The starting design is a 94-residue helical minibinder directed at an immunity protein 35 domain-containing protein from Amycolatopsis sp. CA-230715. All structures here are models, and every effect on binding is a prediction drawn from them rather than a measurement.

Target sequence: MLIEKCSRYYRDTLTDFTEGTRMTTEELDDLARAAVDNKPRMFSIYGTLRRYPEEPVIGWGMEFPDGDGTIFRFLGSSGIHTSESPERVFKLQQVIADVDFTWL

Starting design: EKALTEEDINKVIDEVLETTDSDDRLIYAIAAVVELIEEKIDKLSTEELREFFKAIYDRLLEIARKYDPSKQTIKDAGFLYSQAFERILRRKAQ

Computed backbone of the complex, before any changes:
């Protein structure tokens, strides 16, 4: 509800920017509250490679609210993975590693 | 005598394709060939490893064209491939 309202508000405000109108202090305060209230839920996947159990594997991700997707990145990696859900990322990593999952 | 050949890699991939009848065949193919490479890694040069990953990439494209897996499965496969390539090259450099 609030995210949908903020998204509509953001889009409506941007379509008016050609008229030189700025967002009010109240509107900016509402947006700031929405950003806090609807932050993604963070998680970590960590463990060891199955073939090399001495080698640590660790990464972090975010689940965006209302089914809006998931991102995940290994420590030190340049690549960011996108997925439907944290569960799908976790299952993918279990193919090659002995890992655990935790919400942060 | 070579420790590993492209034919060896393709045989592993073919075996996975014969035994896996699901959208996840790309994932399992990558996992299987990575296991094979890691088993032989001490006997392979960095240049040979790069050539094998190029051959694996080309084969994964063929499999994707043939079986038309879901977009998420293609992304998952790409992520595993890149993860494995980066990890193996790093391990070899040690």
């Amino acid at each position: 509800m609030l995210i949908e309202k903020c998204s509509r508000y953001y889009r409506d405000t941007l379509t008016d920017f050609t008229e030189g109108t700025r967002m009010t202090t109240e509107e900016l305060d509402d947006l700031a509250r929405a950003a806090v209230d609807n932050k993604p839920r963070m998680f970590s996947i960590y463990g060891t490679l199955r073939r090399y159990p001495e080698e640590p594997v660790i990464g972090w991700g975010m689940e965006f609210p209302d089914g809006d997707g998931t991102i995940f990145r290994f420590l030190g990696s340049s690549g960011i993975h996108t997925s439907e859900s944290p569960e799908r990322v976790f299952k993918l990593q279990q193919v090659i590693a002995d890992v655990d999952f935790t919400w942060l | 005598e070579k420790a590993l050949t492209e034919e060896d890699i393709n045989k592993v991939i073919d075996e996975v394709l014969e035994t896996t009848d699901s959208d996840d065949r790309l994932i399992y193919a990558i996992a299987a060939v990575v296991e094979l490479i890691e088993e032989k890694i001490d006997k392979l040069s960095t240049e040979e490893l790069r050539e094998f990953f190029k051959a694996i990439y080309d084969r994964l494209l063929e499999i994707a064209r043939k079986y038309d897996p879901s977009k998420q499965t293609i992304k998952d496969a790409g992520f595993l491939y890149s993860q494995a390539f980066e990890r193996i090259l790093r391990r070899k450099a040690q």

The binder meets the target with helices 2 and 4. On helix 4, Gln72, Thr73, Lys75 and Asp76 make polar contacts around the target's His81, Thr82 and Arg88, while Phe79 rests against the target's Phe72, Phe74 and His81. Binder Ile27, Tyr28 and Leu80 cover a hydrophobic patch of helix formed by target Leu92, Val95 and Ile96. Binder Glu38, Glu39, Arg87 and Arg91 reach the target loop running from Leu49 to Glu55. Each mutant is built on, and compared with, the best design so far, called the reference.

## Mutant 1

Replacing binder Thr73 with Val is predicted to be neutral. Valine is similar in size but lacks the hydroxyl, so the hydrogen bond to target Arg88 disappears. Binder Asp24 gains a salt bridge to that arginine, which may compensate. The starting design remains the reference.

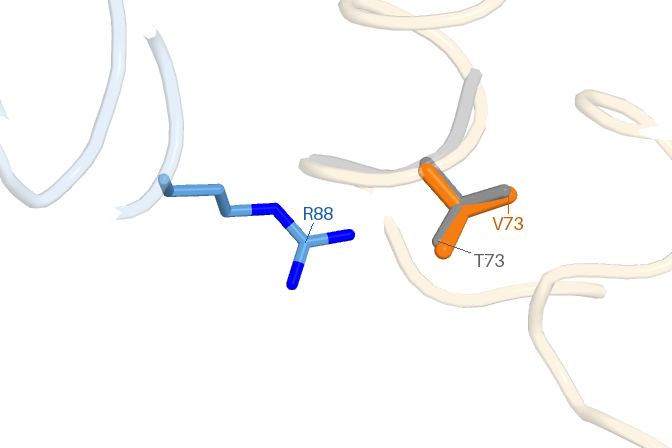
Thr73 to Val beside target Arg88, with the old side chain in gray, the new one in orange and target residues in blue. Throughout, dashed lines are the polar contacts of just the one model drawn; the text counts only contacts that most of the models share.

## Mutant 2

Glu38 to Ala, in helix 2, is predicted to be beneficial. The glutamate lies against target Tyr52, with a backbone hydrogen bond; the alanine loses that bond but touches both Arg51 and Tyr52. Elsewhere, binder Gln83 reaches target Ile96, and binder Arg87 engages target Glu55 and the Pro56 backbone. A small, helix-favoring residue may let the loop settle more closely. This mutant becomes the reference.

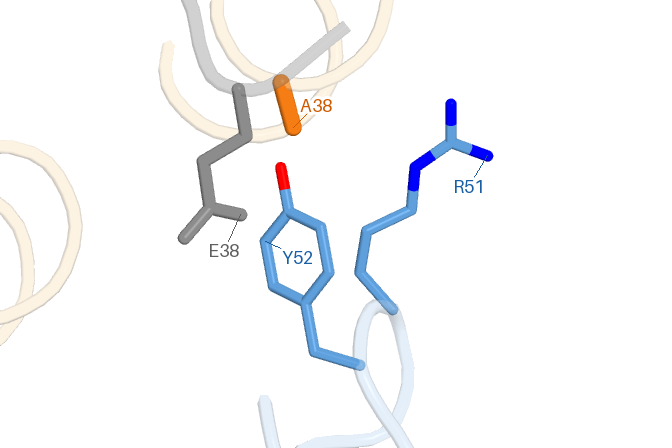
Glu38 to Ala with target Arg51 and Tyr52.

## Mutant 3

For binder Ile88 to Val, the predicted effect is deleterious. Neither side chain has a persistent contact with the target, so direct contacts do not explain the result. Small shifts occur elsewhere, including the loss of binder Gln83's contact with target Ile96. Ile88 is retained.

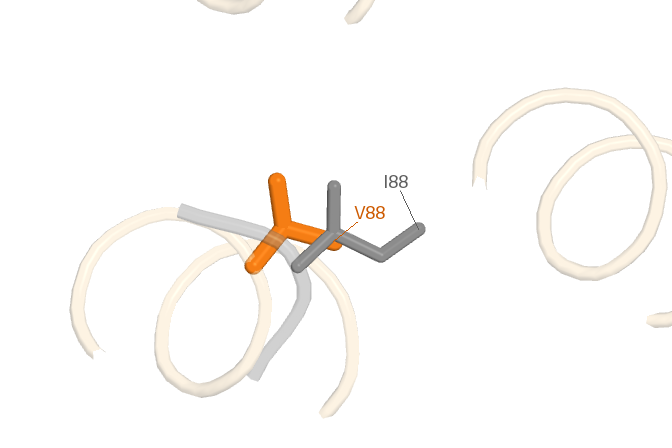
Binder Ile88 to Val, with no target residue near enough to be drawn.

## Mutant 4

Glu35 to Asp, Lys75 to Ser, Phe79 to Gln and Gln83 to Val are together predicted to be strongly deleterious, and the binder can no longer be placed reliably. The original residues supply a salt bridge to target Arg51, hydrogen bonds to target Thr82 and Gln93, and packing around target Phe74. Putting a polar amide among aromatic rings is a plausible cause, but no replacement is isolated. None is kept.

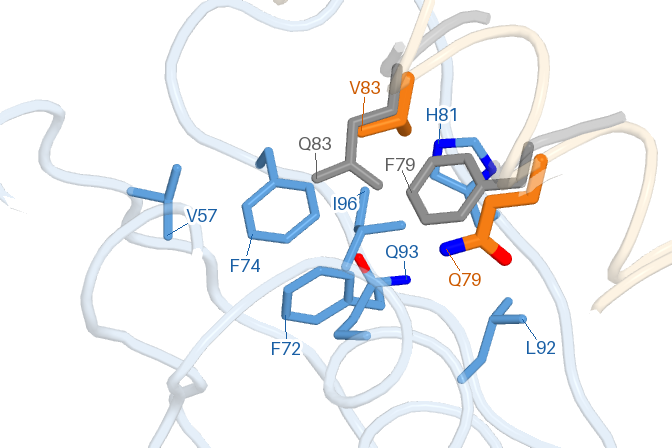
Phe79 to Gln and Gln83 to Val near target Phe72, Phe74, His81, Gln93 and Ile96.

## Mutant 5

On its own, Glu35 to Gln is predicted to be deleterious. The salt bridge to target Arg51 gives way to a hydrogen bond and packing, and binder Ala38 loses touch with the same arginine. Because glutamine keeps the length of glutamate, the negative charge appears to be what matters. The reference stands.

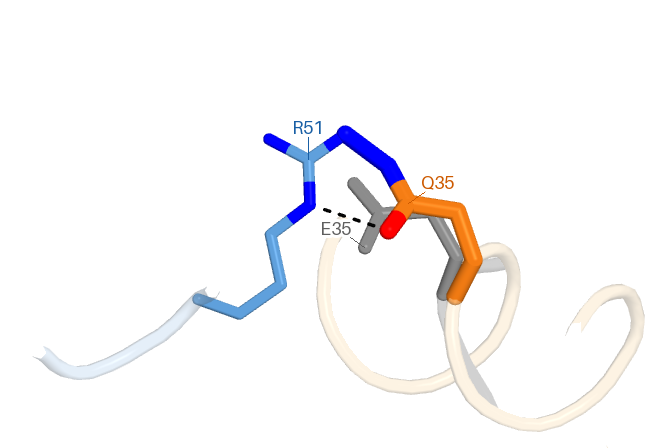
Glu35 to Gln next to target Arg51.

## Mutant 6

Combining Glu39 to Ala with Asp76 to Phe is predicted to be strongly deleterious, leaving the binding mode uncertain. Glu39 only grazes target Arg51, whereas Asp76 hydrogen-bonds to target His81, forms a salt bridge with Arg88 and contacts Leu92. A bulky ring can supply neither polar interaction, which makes position 76 the likelier source of the loss. Both replacements are dropped.

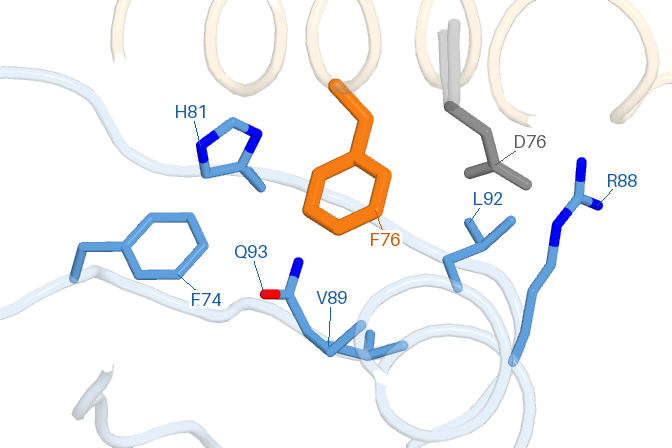
Asp76 to Phe among target Phe74, His81, Arg88 and Leu92.

## Mutant 7

Leu80 to Ile with Arg87 to Ala is predicted to be beneficial. Isoleucine keeps the contacts with target Leu92 and Ile96. Alanine still touches target Glu55 but gives up the arginine's salt bridge to it, along with the contacts to Leu49 and the Pro56 backbone. Meanwhile, binder Ile41 and Ile88 come against target Tyr52, and binder Asp24 pairs with target Arg88. Closer packing around the tyrosine may outweigh the lost polar bonds. The pair is carried forward, with neither credited alone.

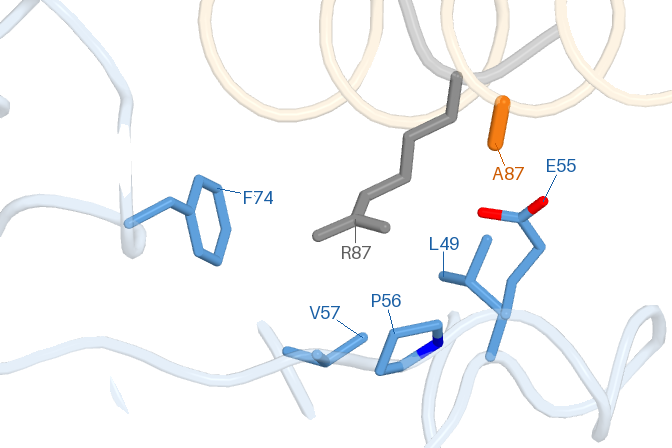
Arg87 to Ala with target Leu49, Glu55, Pro56 and Val57.

## Mutant 8

The single replacement Lys75 to Ser is predicted to be deleterious. Lysine hydrogen-bonds to Thr82 on a target strand, while serine only brushes His81 and Thr82. Serine can also donate a hydrogen bond, but seems too short to span this gap. Lys75 stays.

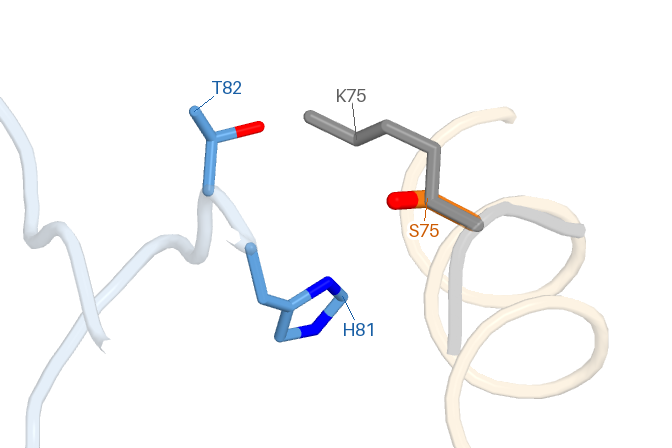
Lys75 to Ser facing target His81 and Thr82.

## Mutant 9

A mutant carrying Ile27 to Val, Thr46 to Val, Gly78 to Lys and Ala87 to Gln is predicted to be strongly deleterious. The shorter Val27 keeps target Leu92 but loses Val95, and binder Thr73 and Gln83 lose their contacts with target Arg88 and Ile96, respectively. Gln87 adds contacts with target Leu49 and the Pro56 backbone, evidently not enough to compensate. Positions 46 and 78 make no lasting target contact, so any effect there is probably indirect. The set is discarded.

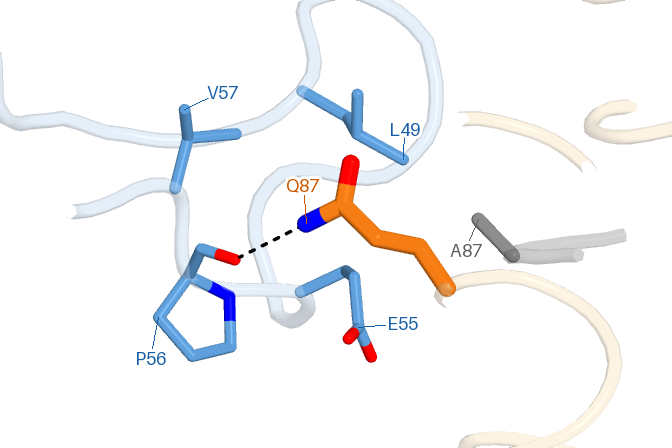
Ala87 to Gln with target Leu49, Glu55, Pro56 and Val57.

## Mutant 10

Together, Ala31 to Phe, Glu35 to Asp, Ile80 to Thr and Ile88 to Val are predicted to be strongly deleterious, and no dependable complex emerges. In the reference, Ala31 skims target Val95 and Ile96, Glu35 pairs with Arg51, Ile80 covers Leu92 and Ile96, and Ile88 meets Tyr52. Phenylalanine may crowd the hydrophobic patch while threonine makes its covering more polar, but the effects cannot be separated. The reference is unchanged.

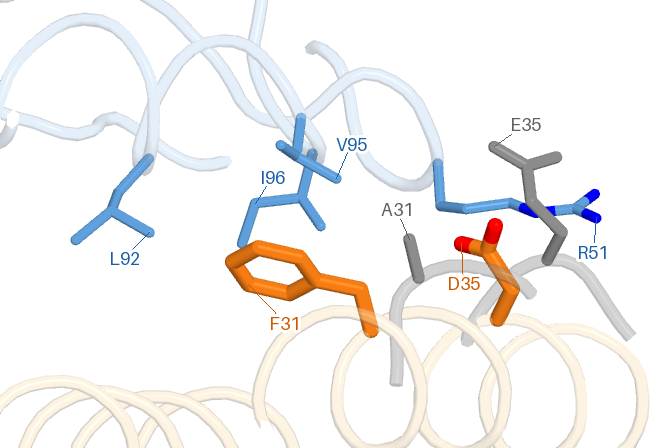
Ala31 to Phe and Glu35 to Asp with target Arg51, Leu92, Val95 and Ile96.

## Mutant 11

Ile27 to Leu, Glu35 to Asp, Ser82 to Asn and Ile88 to Thr are jointly predicted to be beneficial. Leu27 still covers target Leu92 and Val95, and Asp35 preserves the salt bridge to target Arg51, so it is unlikely to explain the losses in mutants 4 and 10 alone. Binder position 82 stays out of contact. Thr88 adds a hydrogen bond to its packing against target Tyr52, and binder Ile80 extends to target Val95, although binder Asp24 loses its salt bridge. The new contacts may account for the gain. All four replacements enter the reference.

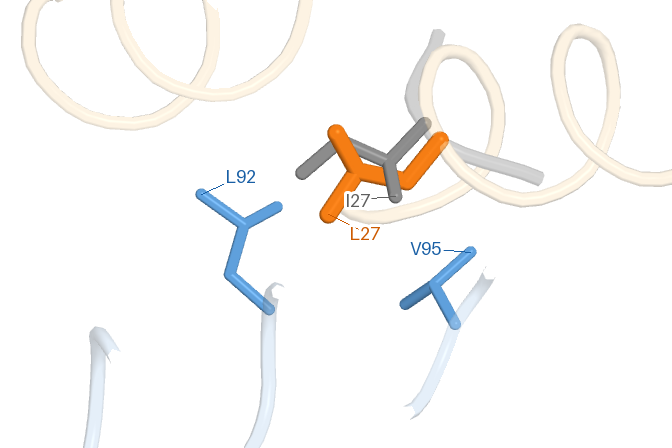
Ile27 to Leu against target Leu92 and Val95.

## Mutant 12

The prediction for Gln72 to Trp with Ala87 to Phe is strongly deleterious, with no trustworthy placement of the binder. Gln72 hydrogen-bonds to the backbone of target Thr82 and lies against Ser83 and Arg88, while Ala87 sits by target Tyr52 and Glu55. Large rings may not fit at one or both sites. Neither is adopted.

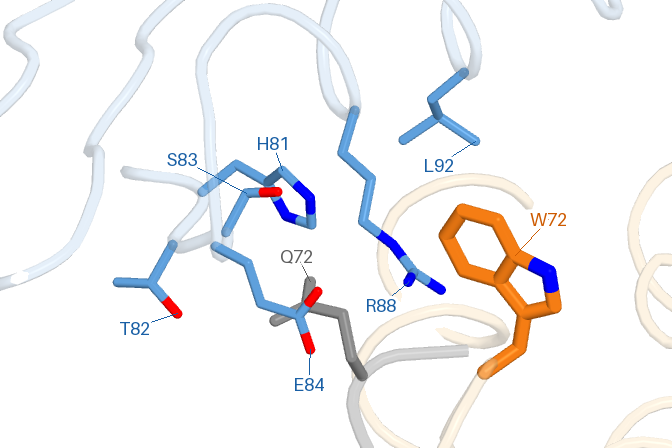
Gln72 to Trp, overlaid on the reference pose, with target Thr82, Ser83, Glu84 and Arg88.

## Mutant 13

Leu27 to Met, Ile37 to Thr, Asp76 to Pro and Arg90 to Thr are predicted to be strongly deleterious as a group, and the docking becomes uncertain. Proline removes Asp76's bonds to target His81 and Arg88 and could distort helix 4. Thr90 also lacks the charge for Arg90's salt bridge to target Glu55. The replacements at 27, by target Leu92 and Val95, and at 37, marginal to target Tyr52, look milder, though none is isolated. The reference holds.

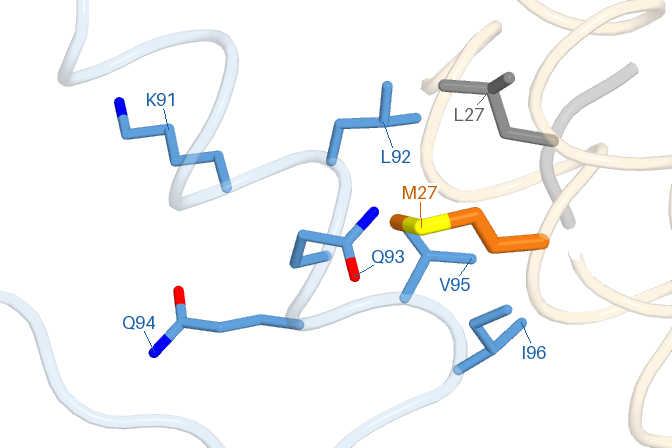
Leu27 to Met, overlaid on the reference pose, near target Leu92, Val95 and Ile96.

## Mutant 14

Binder Arg91 to Tyr is predicted to be neutral. Tyrosine maintains contact with target Tyr52, but the salt bridge to target Glu54 is lost, as are binder Thr88's contacts with Tyr52. These interactions appear dispensable here, perhaps because the new ring compensates. Arg91 remains.

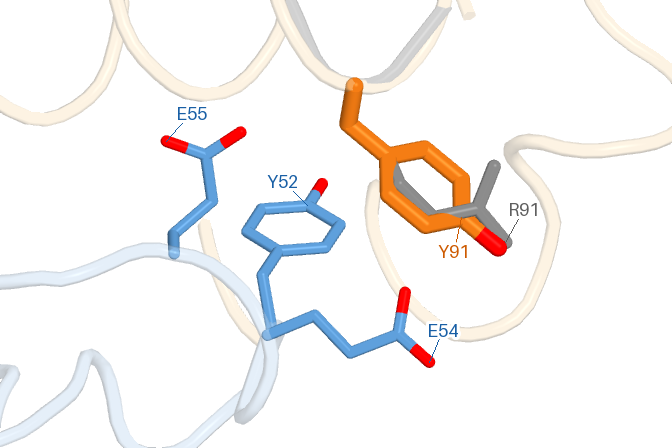
Arg91 to Tyr with target Tyr52, Glu54 and Glu55.

## Mutant 15

Leu27 to Phe paired with Arg91 to Met is also predicted to be neutral. Phe27 covers target Leu92 and Val95 as leucine does, though binder Ile80 loses Val95. Met91 lies along target Tyr52, Glu54 and Glu55 without a salt bridge, again suggesting that packing suffices at this position. The pair is not carried forward.

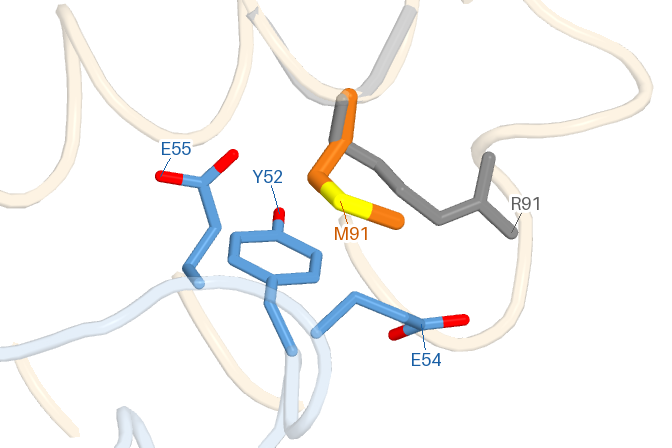
Arg91 to Met with target Tyr52, Glu54 and Glu55.

## Mutant 16

Exchanging Phe79 for Leu is predicted to be neutral. Leucine retains target Phe74 and His81 but no longer reaches Phe72, and binder Leu27 and Ile80 slip away from target Val95. A sizeable aliphatic side chain can apparently stand in for the ring. The reference keeps Phe79.

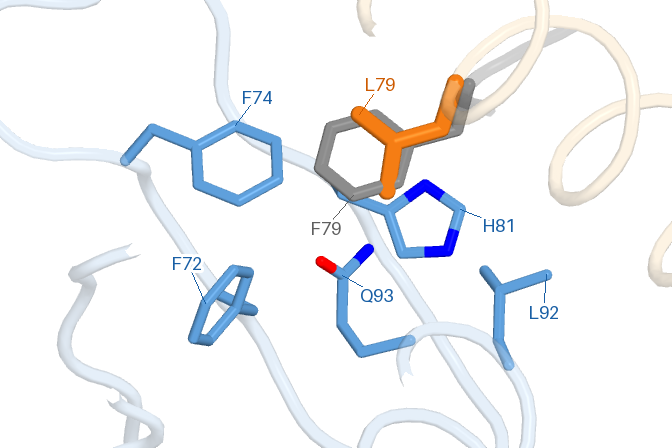
Phe79 to Leu near target Phe72, Phe74 and His81.

## Mutant 17

Phe79 to His with Thr88 to Ile is predicted to be strongly deleterious, and the models give no reliable arrangement of the two chains. Isoleucine cannot make Thr88's hydrogen bond to target Tyr52, but earlier references accommodate it. Suspicion therefore falls mainly on histidine, which may be too polar for the site beside target Phe72 and Phe74. Both are left out.

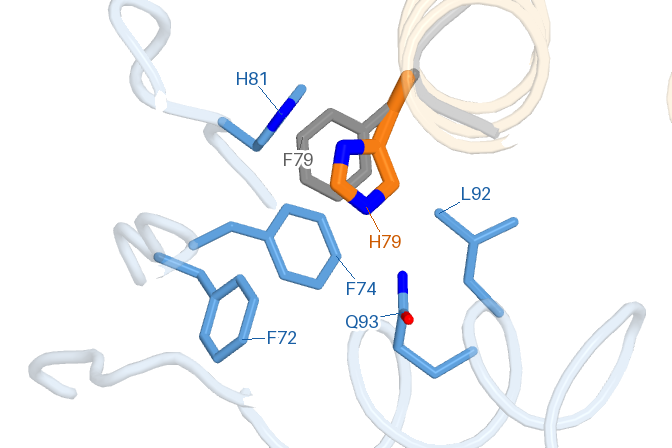
Phe79 to His near target Phe72, Phe74 and His81.

## Mutant 18

A neutral effect is predicted for Ile37 to Phe. Both side chains make only glancing contact with target Tyr52. Binder Val34 gains a contact with target Arg51, while binder Ile41 and Ile80 lose theirs with target Tyr52 and Val95, respectively. Extra bulk at this edge seems to add nothing, and Ile37 stays.

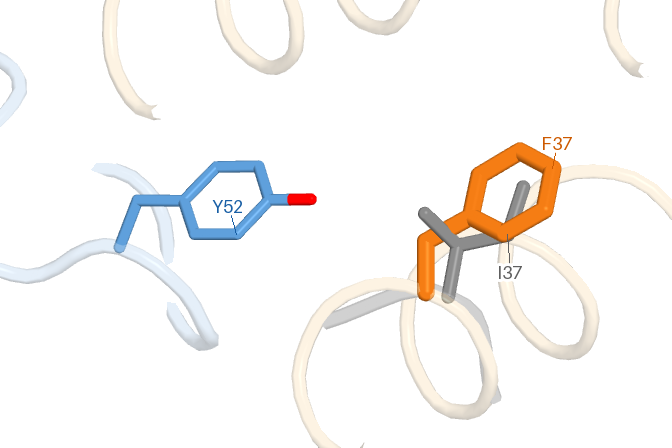
Ile37 to Phe beside target Tyr52.

## Mutant 19

Phe79 to Ser is predicted to be strongly deleterious. Where phenylalanine nestles against target Phe72, Phe74 and His81, serine scarcely reaches Phe74, His81 and Leu92. Taken with the tolerance of leucine, this single replacement suggests that the site needs hydrophobic bulk more than aromaticity. It is not retained.

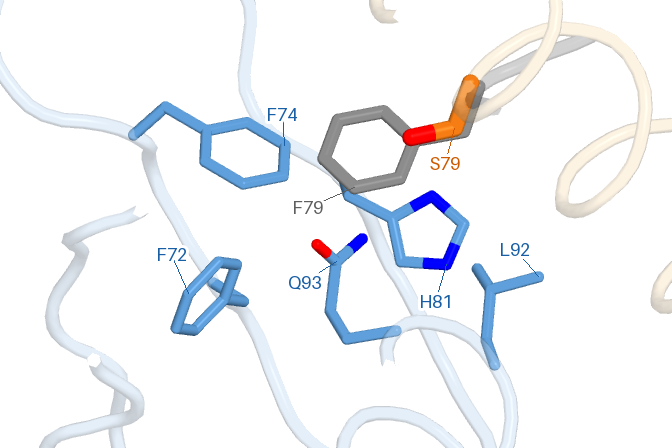
Phe79 to Ser near target Phe72, Phe74, His81 and Leu92.

## The final design

The best design overall is mutant 11, which is predicted to bind far better than the starting design, with a confidently modeled interface. It carries Ile27 to Leu, Glu35 to Asp, Glu38 to Ala, Leu80 to Ile, Ser82 to Asn, Arg87 to Ala and Ile88 to Thr.

Final sequence: EKALTEEDINKVIDEVLETTDSDDRLLYAIAAVVDLIAEKIDKLSTEELREFFKAIYDRLLEIARKYDPSKQTIKDAGFIYNQAFEATLRRKAQ

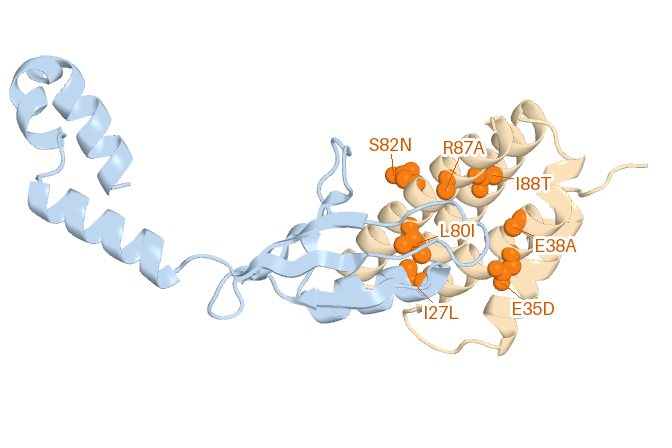
The whole final complex, with the target in pale blue, the binder in pale orange and side chains that differ from the start as orange spheres.

## What the predictions favor

The predictions favor a hydrophobic center on helix 4. Binder position 79 needs a large nonpolar side chain, Phe or Leu, against target Phe74 and His81. Hydrophobic residues at binder positions 27 and 80 cover target Leu92, Val95 and Ile96, with Gln83 alongside, bonded to target Gln93.

Around this center, they favor polar groups with suitable charge and reach: an acid at binder position 35 for target Arg51, Lys75 for target Thr82, and Asp76 for target His81 and Arg88. Binder Gln72, bonded to the target's Thr82 backbone, is also worth keeping, although it and Asp76 are tested only in combinations. Near target Tyr52, the favored design has small residues at binder positions 38 and 87, with Ile41 and Thr88 against the ring. Binder positions 37, 73 and 91 tolerate the replacements tried.

The changes to avoid are a small or polar residue at binder position 79, loss of charge at 35 and a short side chain at 75. On weaker evidence from combined mutants, the predictions also disfavor Phe or Pro at 76 and large rings at 31, 72 or 87.